Researcher: The binder covers a patch of bacterial steroid delta-isomerase where helices, strands and loops present both hydrophobic and charged side chains.

The target is: MESSVMKKALQEYVDAFNQKDLERLISLFADDASVEDPVGKPLKKGRQEIEEFYRESMSGESKLELLAPPRGSFSNAASITFAVHTKMEGRSARIEVTDVMTFNNDGKISTMQAFWGPDDLRMV

The starting 66-residue minibinder is: MAEEVKDIIIYLTKELQVPGGKLESGSLIDTEKESYTNEQKFSAQILATLVDQLTEEEKEEIKSKL

Computed backbone of the complex, before any changes:
Amino acid sequence: MESSVMKKALQEYVDAFNQKDLERLISLFADDASVEDPVGKPLKKGRQEIEEFYRESMSGESKLELLAPPRGSFSNAASITFAVHTKMEGRSARIEVTDVMTFNNDGKISTMQAFWGPDDLRMV
Amino acid sequence: MAEEVKDIIIYLTKELQVPGGKLESGSLIDTEKESYTNEQKFSAQILATLVDQLTEEEKEEIKSKL
């Protein structure tokens, strides 16, 4: 998998999220993809579970701000680091996250792992 | 767990009107309640995720502040 292709897909992920374009976001995933968000919670497996997950996380006033450009690799994995700007019950909040994604031979996201813990969440 | 995060848990528990007994495990928190807006569902998912990181002592501390 070419590093530039993965970086472009990760930029499209952020853009689709910020545009609330659920169909566009889901199209980036393989049919049999998995999402672990945060790492340590049960996997969301397949497009239906992943669509439900993103429908809820993209609702409201959530926006992603890239804190660094997407990073590729010499293999089929790439990452982004970003801040989630959101509201929880009327108060602004910020979560700092690194997503690591693997890609299949068709250039679709095969796995997504979101790294964040309690100390990465702050009310602002 | 940092005090700021425990304060977030207390805040979300009160705002979402989650009974204190549900803080025993994130799996006890209904994040998909029909009465919840999508924003409330998101907040409930965050709450459930944070609760799973509490020690038993921290759960008792938080319940005492509700």

How do they meet?

Modeller: Binder helix 1 lies against target M88, E89, R91 and M123, while helix 3 spans target E56, S59, M88, W116 and P118. These structures and all the binding effects, however plausible, are computed rather than measured.

Researcher: What verdict would you give Y11F with E15L?

Modeller: Unfavourable; predicted binding falls sharply. In helix 1, Y11 hydrogen-bonds to the backbone of target E89, and E15 rests against that residue. Phenylalanine lacks the hydroxyl and leucine is shorter and nonpolar, but the mutant cannot be placed reliably, and neither mutation can be blamed alone.

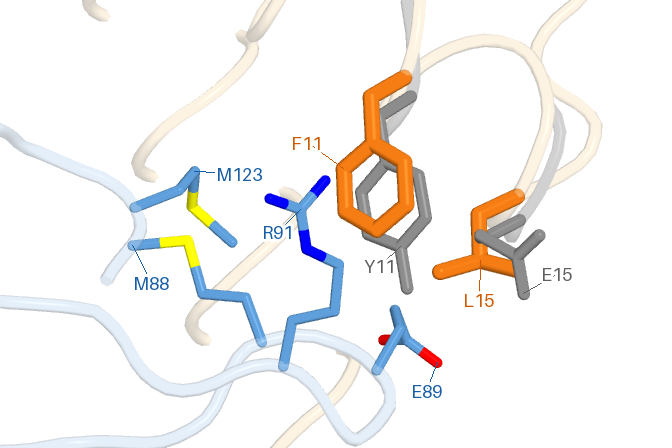
Y11F and E15L, with old side chains gray, new ones orange, and target M88, E89, R91 and M123 blue. Dashes in these pictures mark polar contacts in a single prediction; only those that persist from model to model count as bonds in the text.

Researcher: Could you help me understand how F42K affects recognition?

Modeller: Predicted recognition suffers greatly. F42, in helix 3, nestles against target S57, T86 and M88. The mutant has no dependable pose, probably because a flexible, charged chain replaces that aromatic packing poorly.

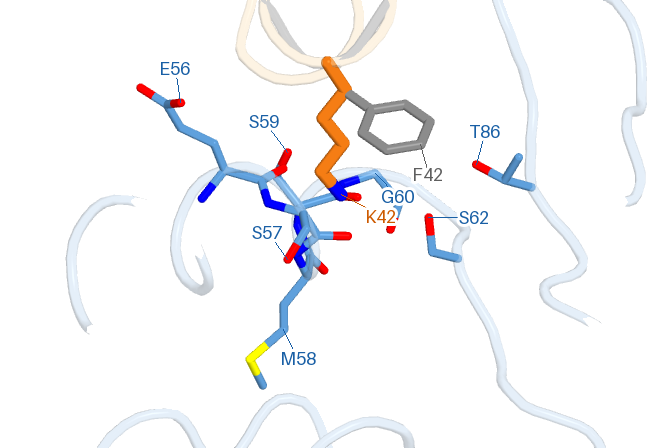
F42K laid onto the incumbent's pose, near target S57, S59 and T86.

Researcher: True or false: M1V would outperform the incumbent, our best design so far.

Modeller: False; they are predicted to tie. The binder's terminal M1 touches target P118, whereas valine makes no lasting contact, so that touch seems dispensable. M1 stays.

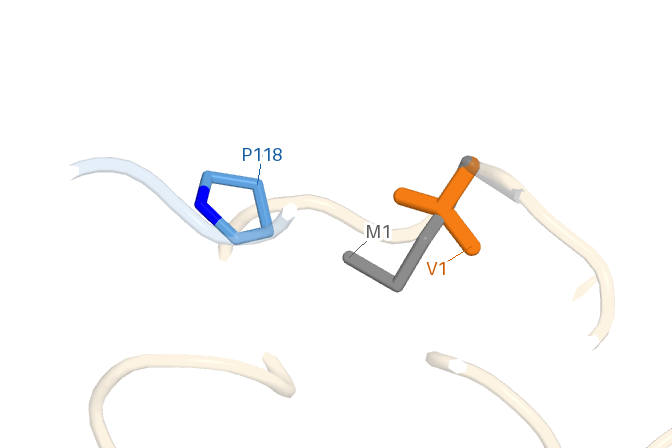
M1V beside target P118.

Researcher: Is the mutant with N38K and Q45N worse at binding?

Modeller: No, they are modelled as comparable, and neither mutation is kept. In helix 3, K38 still touches target S59 but loses the backbone hydrogen bond. N45 preserves glutamine's hydrogen bond to target E56, suggesting either amide serves.

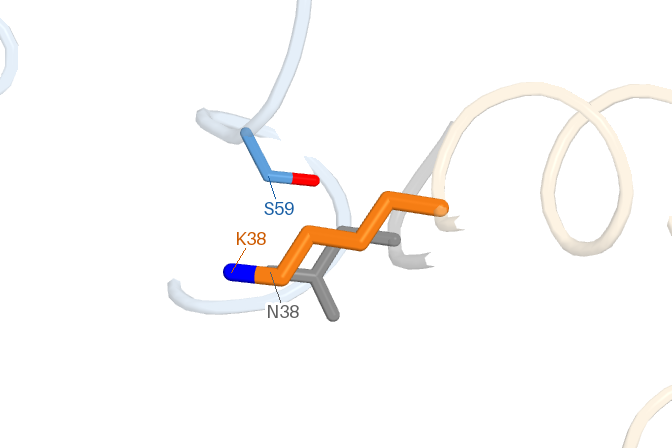
N38K beside target S59.

Researcher: What does E15R do to affinity?

Modeller: Nothing meaningful; predicted affinity holds steady, so E15 stays. Arginine lies against target E89 as glutamate does. Since reversing the charge changes so little, packing may matter more here.

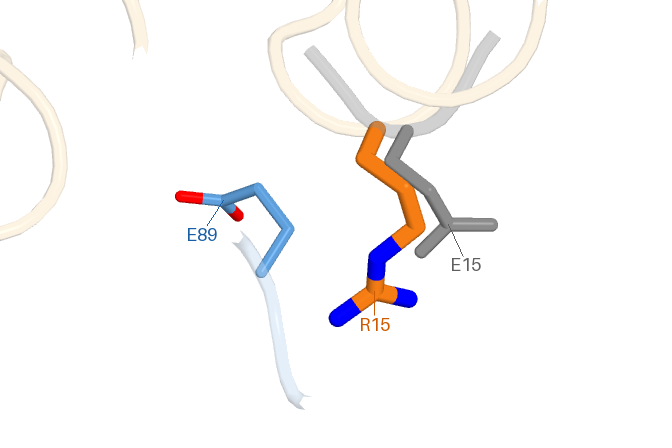
E15R beside target E89.

Researcher: What is your verdict on L16H with A48L?

Modeller: Unfavourable; computed binding drops steeply. L16 in helix 1 leans on target E89, while A48 in helix 3 only grazes target K41. A polar ring or the added bulk could disturb the fit, but no trustworthy pose emerges and the effects cannot be separated.

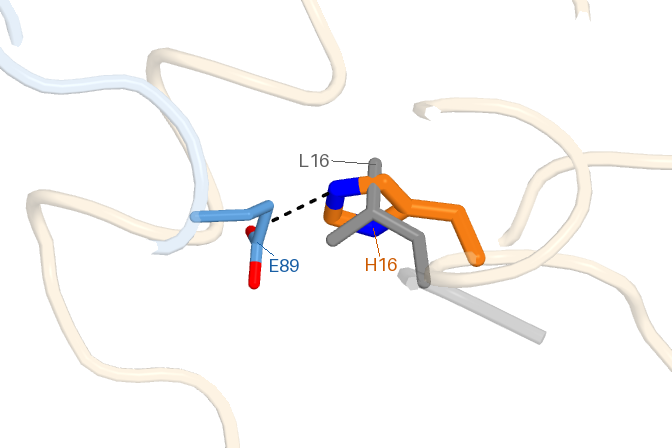
L16H beside target E89.

Researcher: How does E15D affect recognition?

Modeller: Predicted recognition suffers badly, with no settled binding position. Aspartate keeps the charge but is one carbon shorter. Given that arginine is tolerated, the contact with target E89 probably needs reach.

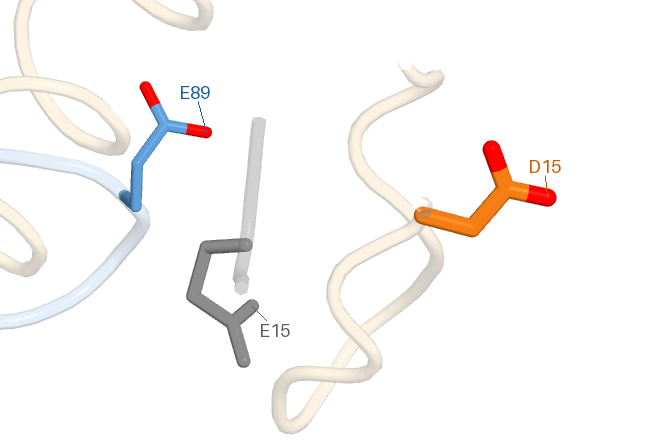
E15D laid onto the incumbent's pose, beside target E89.

Researcher: True or false: T49D would outperform the incumbent.

Modeller: False; it is expected to underperform. T49 in helix 3 sits against target P38, K41 and W116. The mutant's placement is uncertain, but a carboxylate plausibly suits those two rings poorly, despite the nearby lysine.

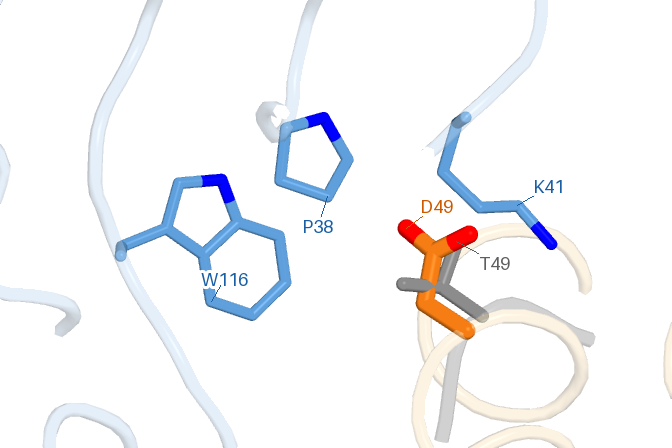
T49D among target P38, K41 and W116.

Researcher: Is the L12Y mutant worse at binding?

Modeller: Yes, far worse in the predictions. L12 in helix 1 fits against target M88 and E89. Tyrosine may be too bulky there, though there is no reliable pose to confirm it.

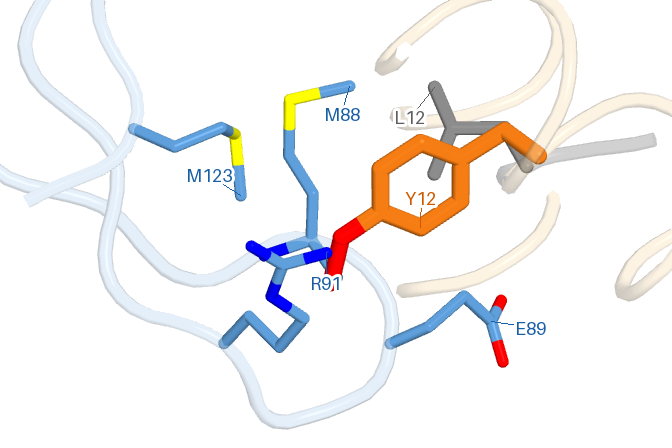
L12Y near target M88, E89, R91 and M123.

Researcher: What does Q45R do to affinity?

Modeller: It raises predicted affinity greatly, and this mutant becomes the incumbent. Glutamine hydrogen-bonds to target E56. Arginine forms a salt bridge with it, touches target F53, and hydrogen-bonds to F53's backbone and to target S57. Its length, charge and multiple donors seem well matched to this acidic helix. Binder E39 also gains a hydrogen bond to the backbone of target G60.

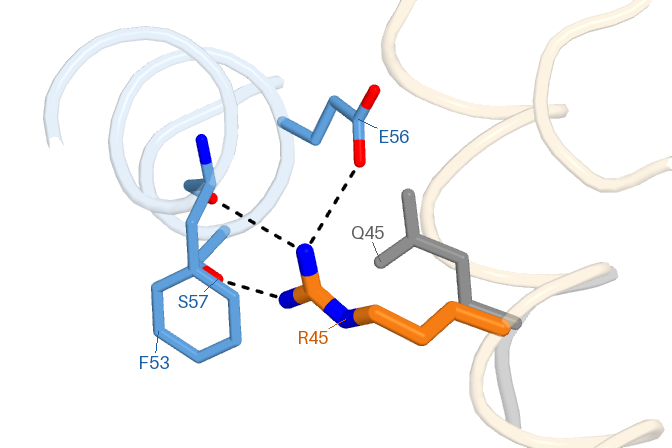
Q45R with target F53, E56 and S57.

Researcher: What verdict does I46L get?

Modeller: Unfavourable; modelled binding falls a long way. Both isomers contact target M88 and W116 from helix 3, but with leucine, binder F42 loses target M88 and binder E39 loses target G60. The different branching may unsettle neighbouring packing.

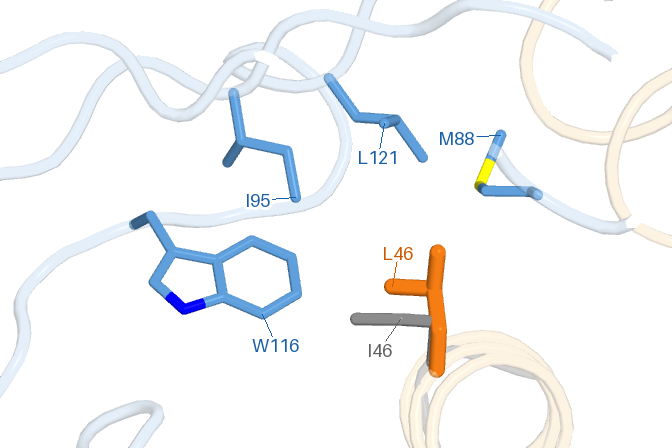
I46L among target M88, I95, W116 and L121.

Researcher: I wonder how E39K with R45E affects recognition.

Modeller: It suffers severely in the predictions. In helix 3, K39 trades target G60 for a salt bridge with target E61. E45 pairs with target K41, but arginine's network disappears, as does binder D52's bridge to that lysine. Losing the network is a likely cause, though this pair cannot isolate it.

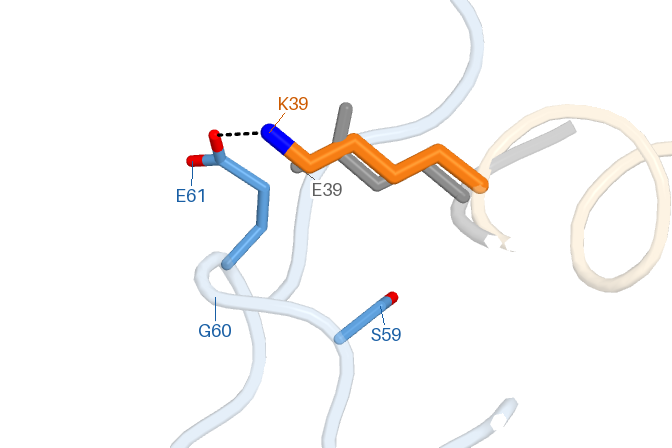
E39K with target S59, G60 and E61.

Researcher: True or false: E39Y would beat the incumbent.

Modeller: False; its predicted binding is weaker. Tyrosine hydrogen-bonds to the target backbone at K87 and G90 instead of G60, while binder F42 loses target M88. The new bonds may not repay that lost packing.

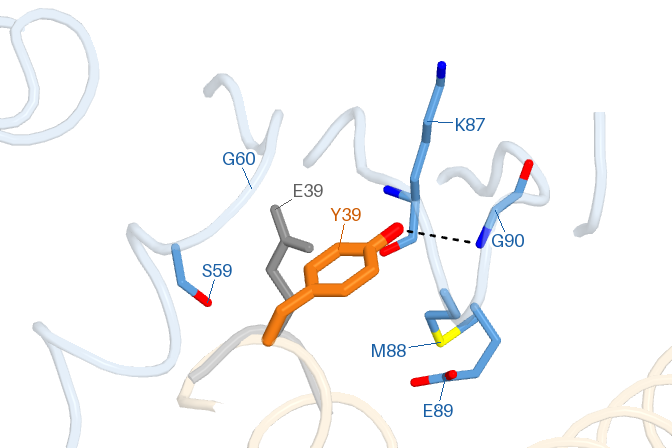
E39Y near target S59, G60, K87 and G90.

Researcher: Is the I8F mutant worse at binding?

Modeller: No, it is predicted to be far better, and it becomes the incumbent. I8 in helix 1 touches target L121 and M123; phenylalanine reaches target M88, R91 and M123, probably filling that space more fully. Binder E4 also gains a hydrogen bond to M123's backbone.

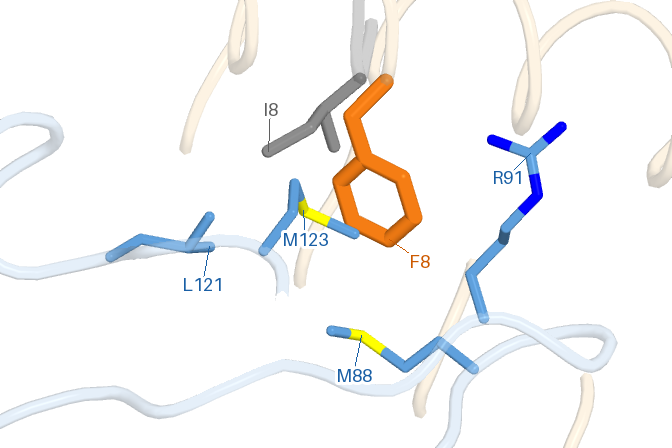
I8F among target M88, R91, L121 and M123.

Researcher: What does E32K do to affinity?

Modeller: It lowers predicted affinity sharply. E32, in a binder loop, lies near the like charges of target E52 and E56, so lysine looks attractive. Yet the mutant finds no convincing pose, and the contacts do not explain why.

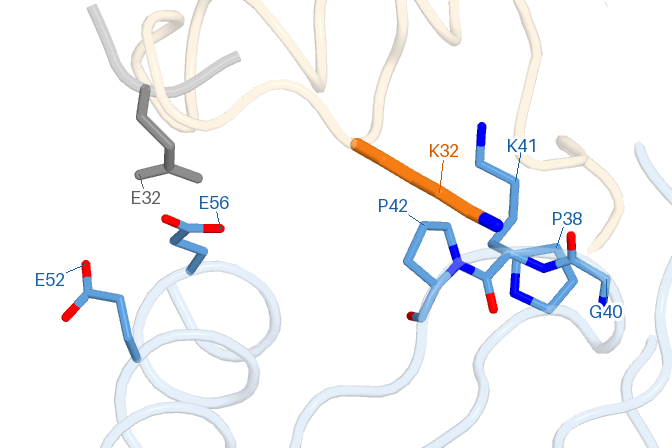
E32K laid onto the incumbent's pose, near target K41, E52 and E56.

Researcher: What is the verdict on Y11H with E32K?

Modeller: Favourable; predicted binding goes up, and both mutations carry forward. H11 keeps tyrosine's hydrogen bond to the backbone of target E89 and adds one to target R91. K32 replaces repulsion with a salt bridge to target E56. Since E32K alone does poorly, its effect appears to depend on H11, which is untested alone.

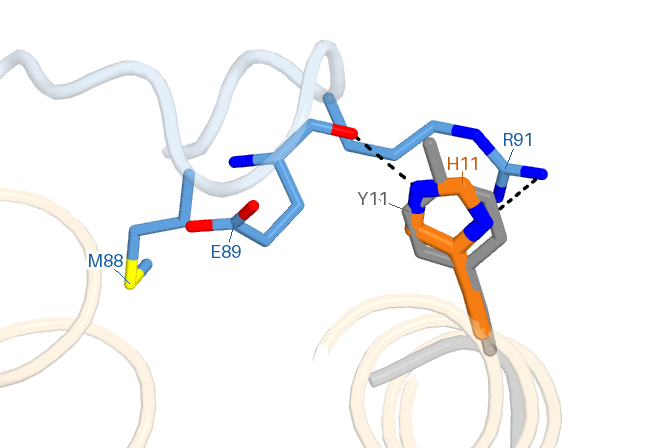
Y11H with target M88, E89 and R91.

Researcher: Can you explain how the binder mutation K41I affects recognition?

Modeller: Modelled recognition suffers. Either side chain touches target E56 from helix 3, so the contacts show no cause. Lysine's positive charge may simply suit that acidic neighbour better.

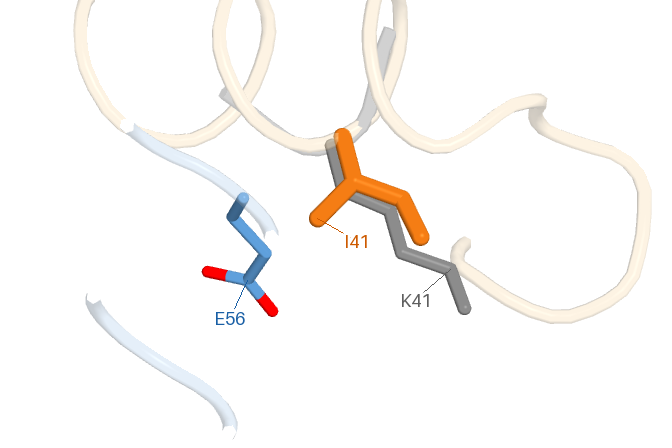
Binder K41I beside target E56.

Researcher: True or false: E15N would outperform the incumbent.

Modeller: False; it is predicted to fall far short. Asparagine still touches target E89, but binder H11 loses its hydrogen bond to target R91, and binder K32 its bridge to target E56. As with aspartate, the side chain may be too short.

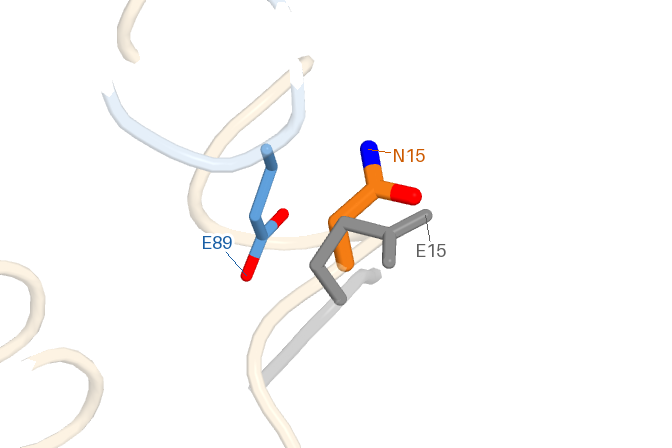
E15N beside target E89.

Researcher: Which design is best overall?

Modeller: The one carrying I8F, Y11H, E32K and Q45R, predicted to bind far better than the start, with a confidently modelled interface.

Its sequence is: MAEEVKDFIIHLTKELQVPGGKLESGSLIDTKKESYTNEQKFSARILATLVDQLTEEEKEEIKSKL

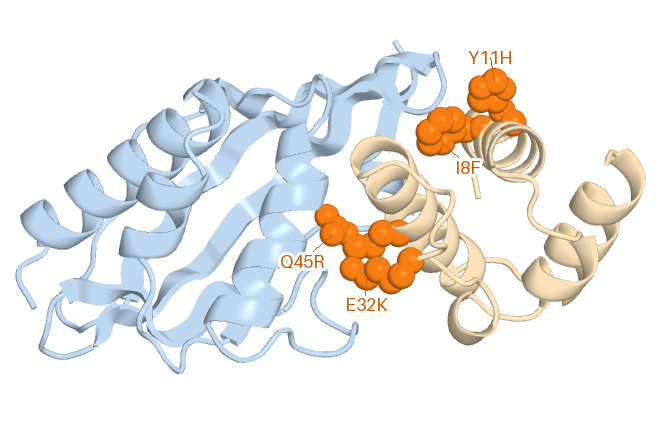
The final complex, with the target pale blue, the binder pale orange, and side chains differing from the start as orange spheres.

Researcher: What does this target want from a binder?

Modeller: The predictions favour a closely fitted hydrophobic core: binder F8, L12, F42 and I46 around target M88, with binder T49 against target P38 and W116. Near target E56 they favour positive binder residues, above all R45, along with K41 and, when accompanied by H11, K32. Beside target E89, they favour a hydrogen-bonding ring at binder position 11 and a long side chain of either charge at 15.

They disfavour lysine at 42, aspartate at 49, tyrosine at 12 or 39, shorter residues at 15, and even altered branching at 46. A new salt bridge or hydrogen bond is no assurance of better predicted binding when existing contacts are lost.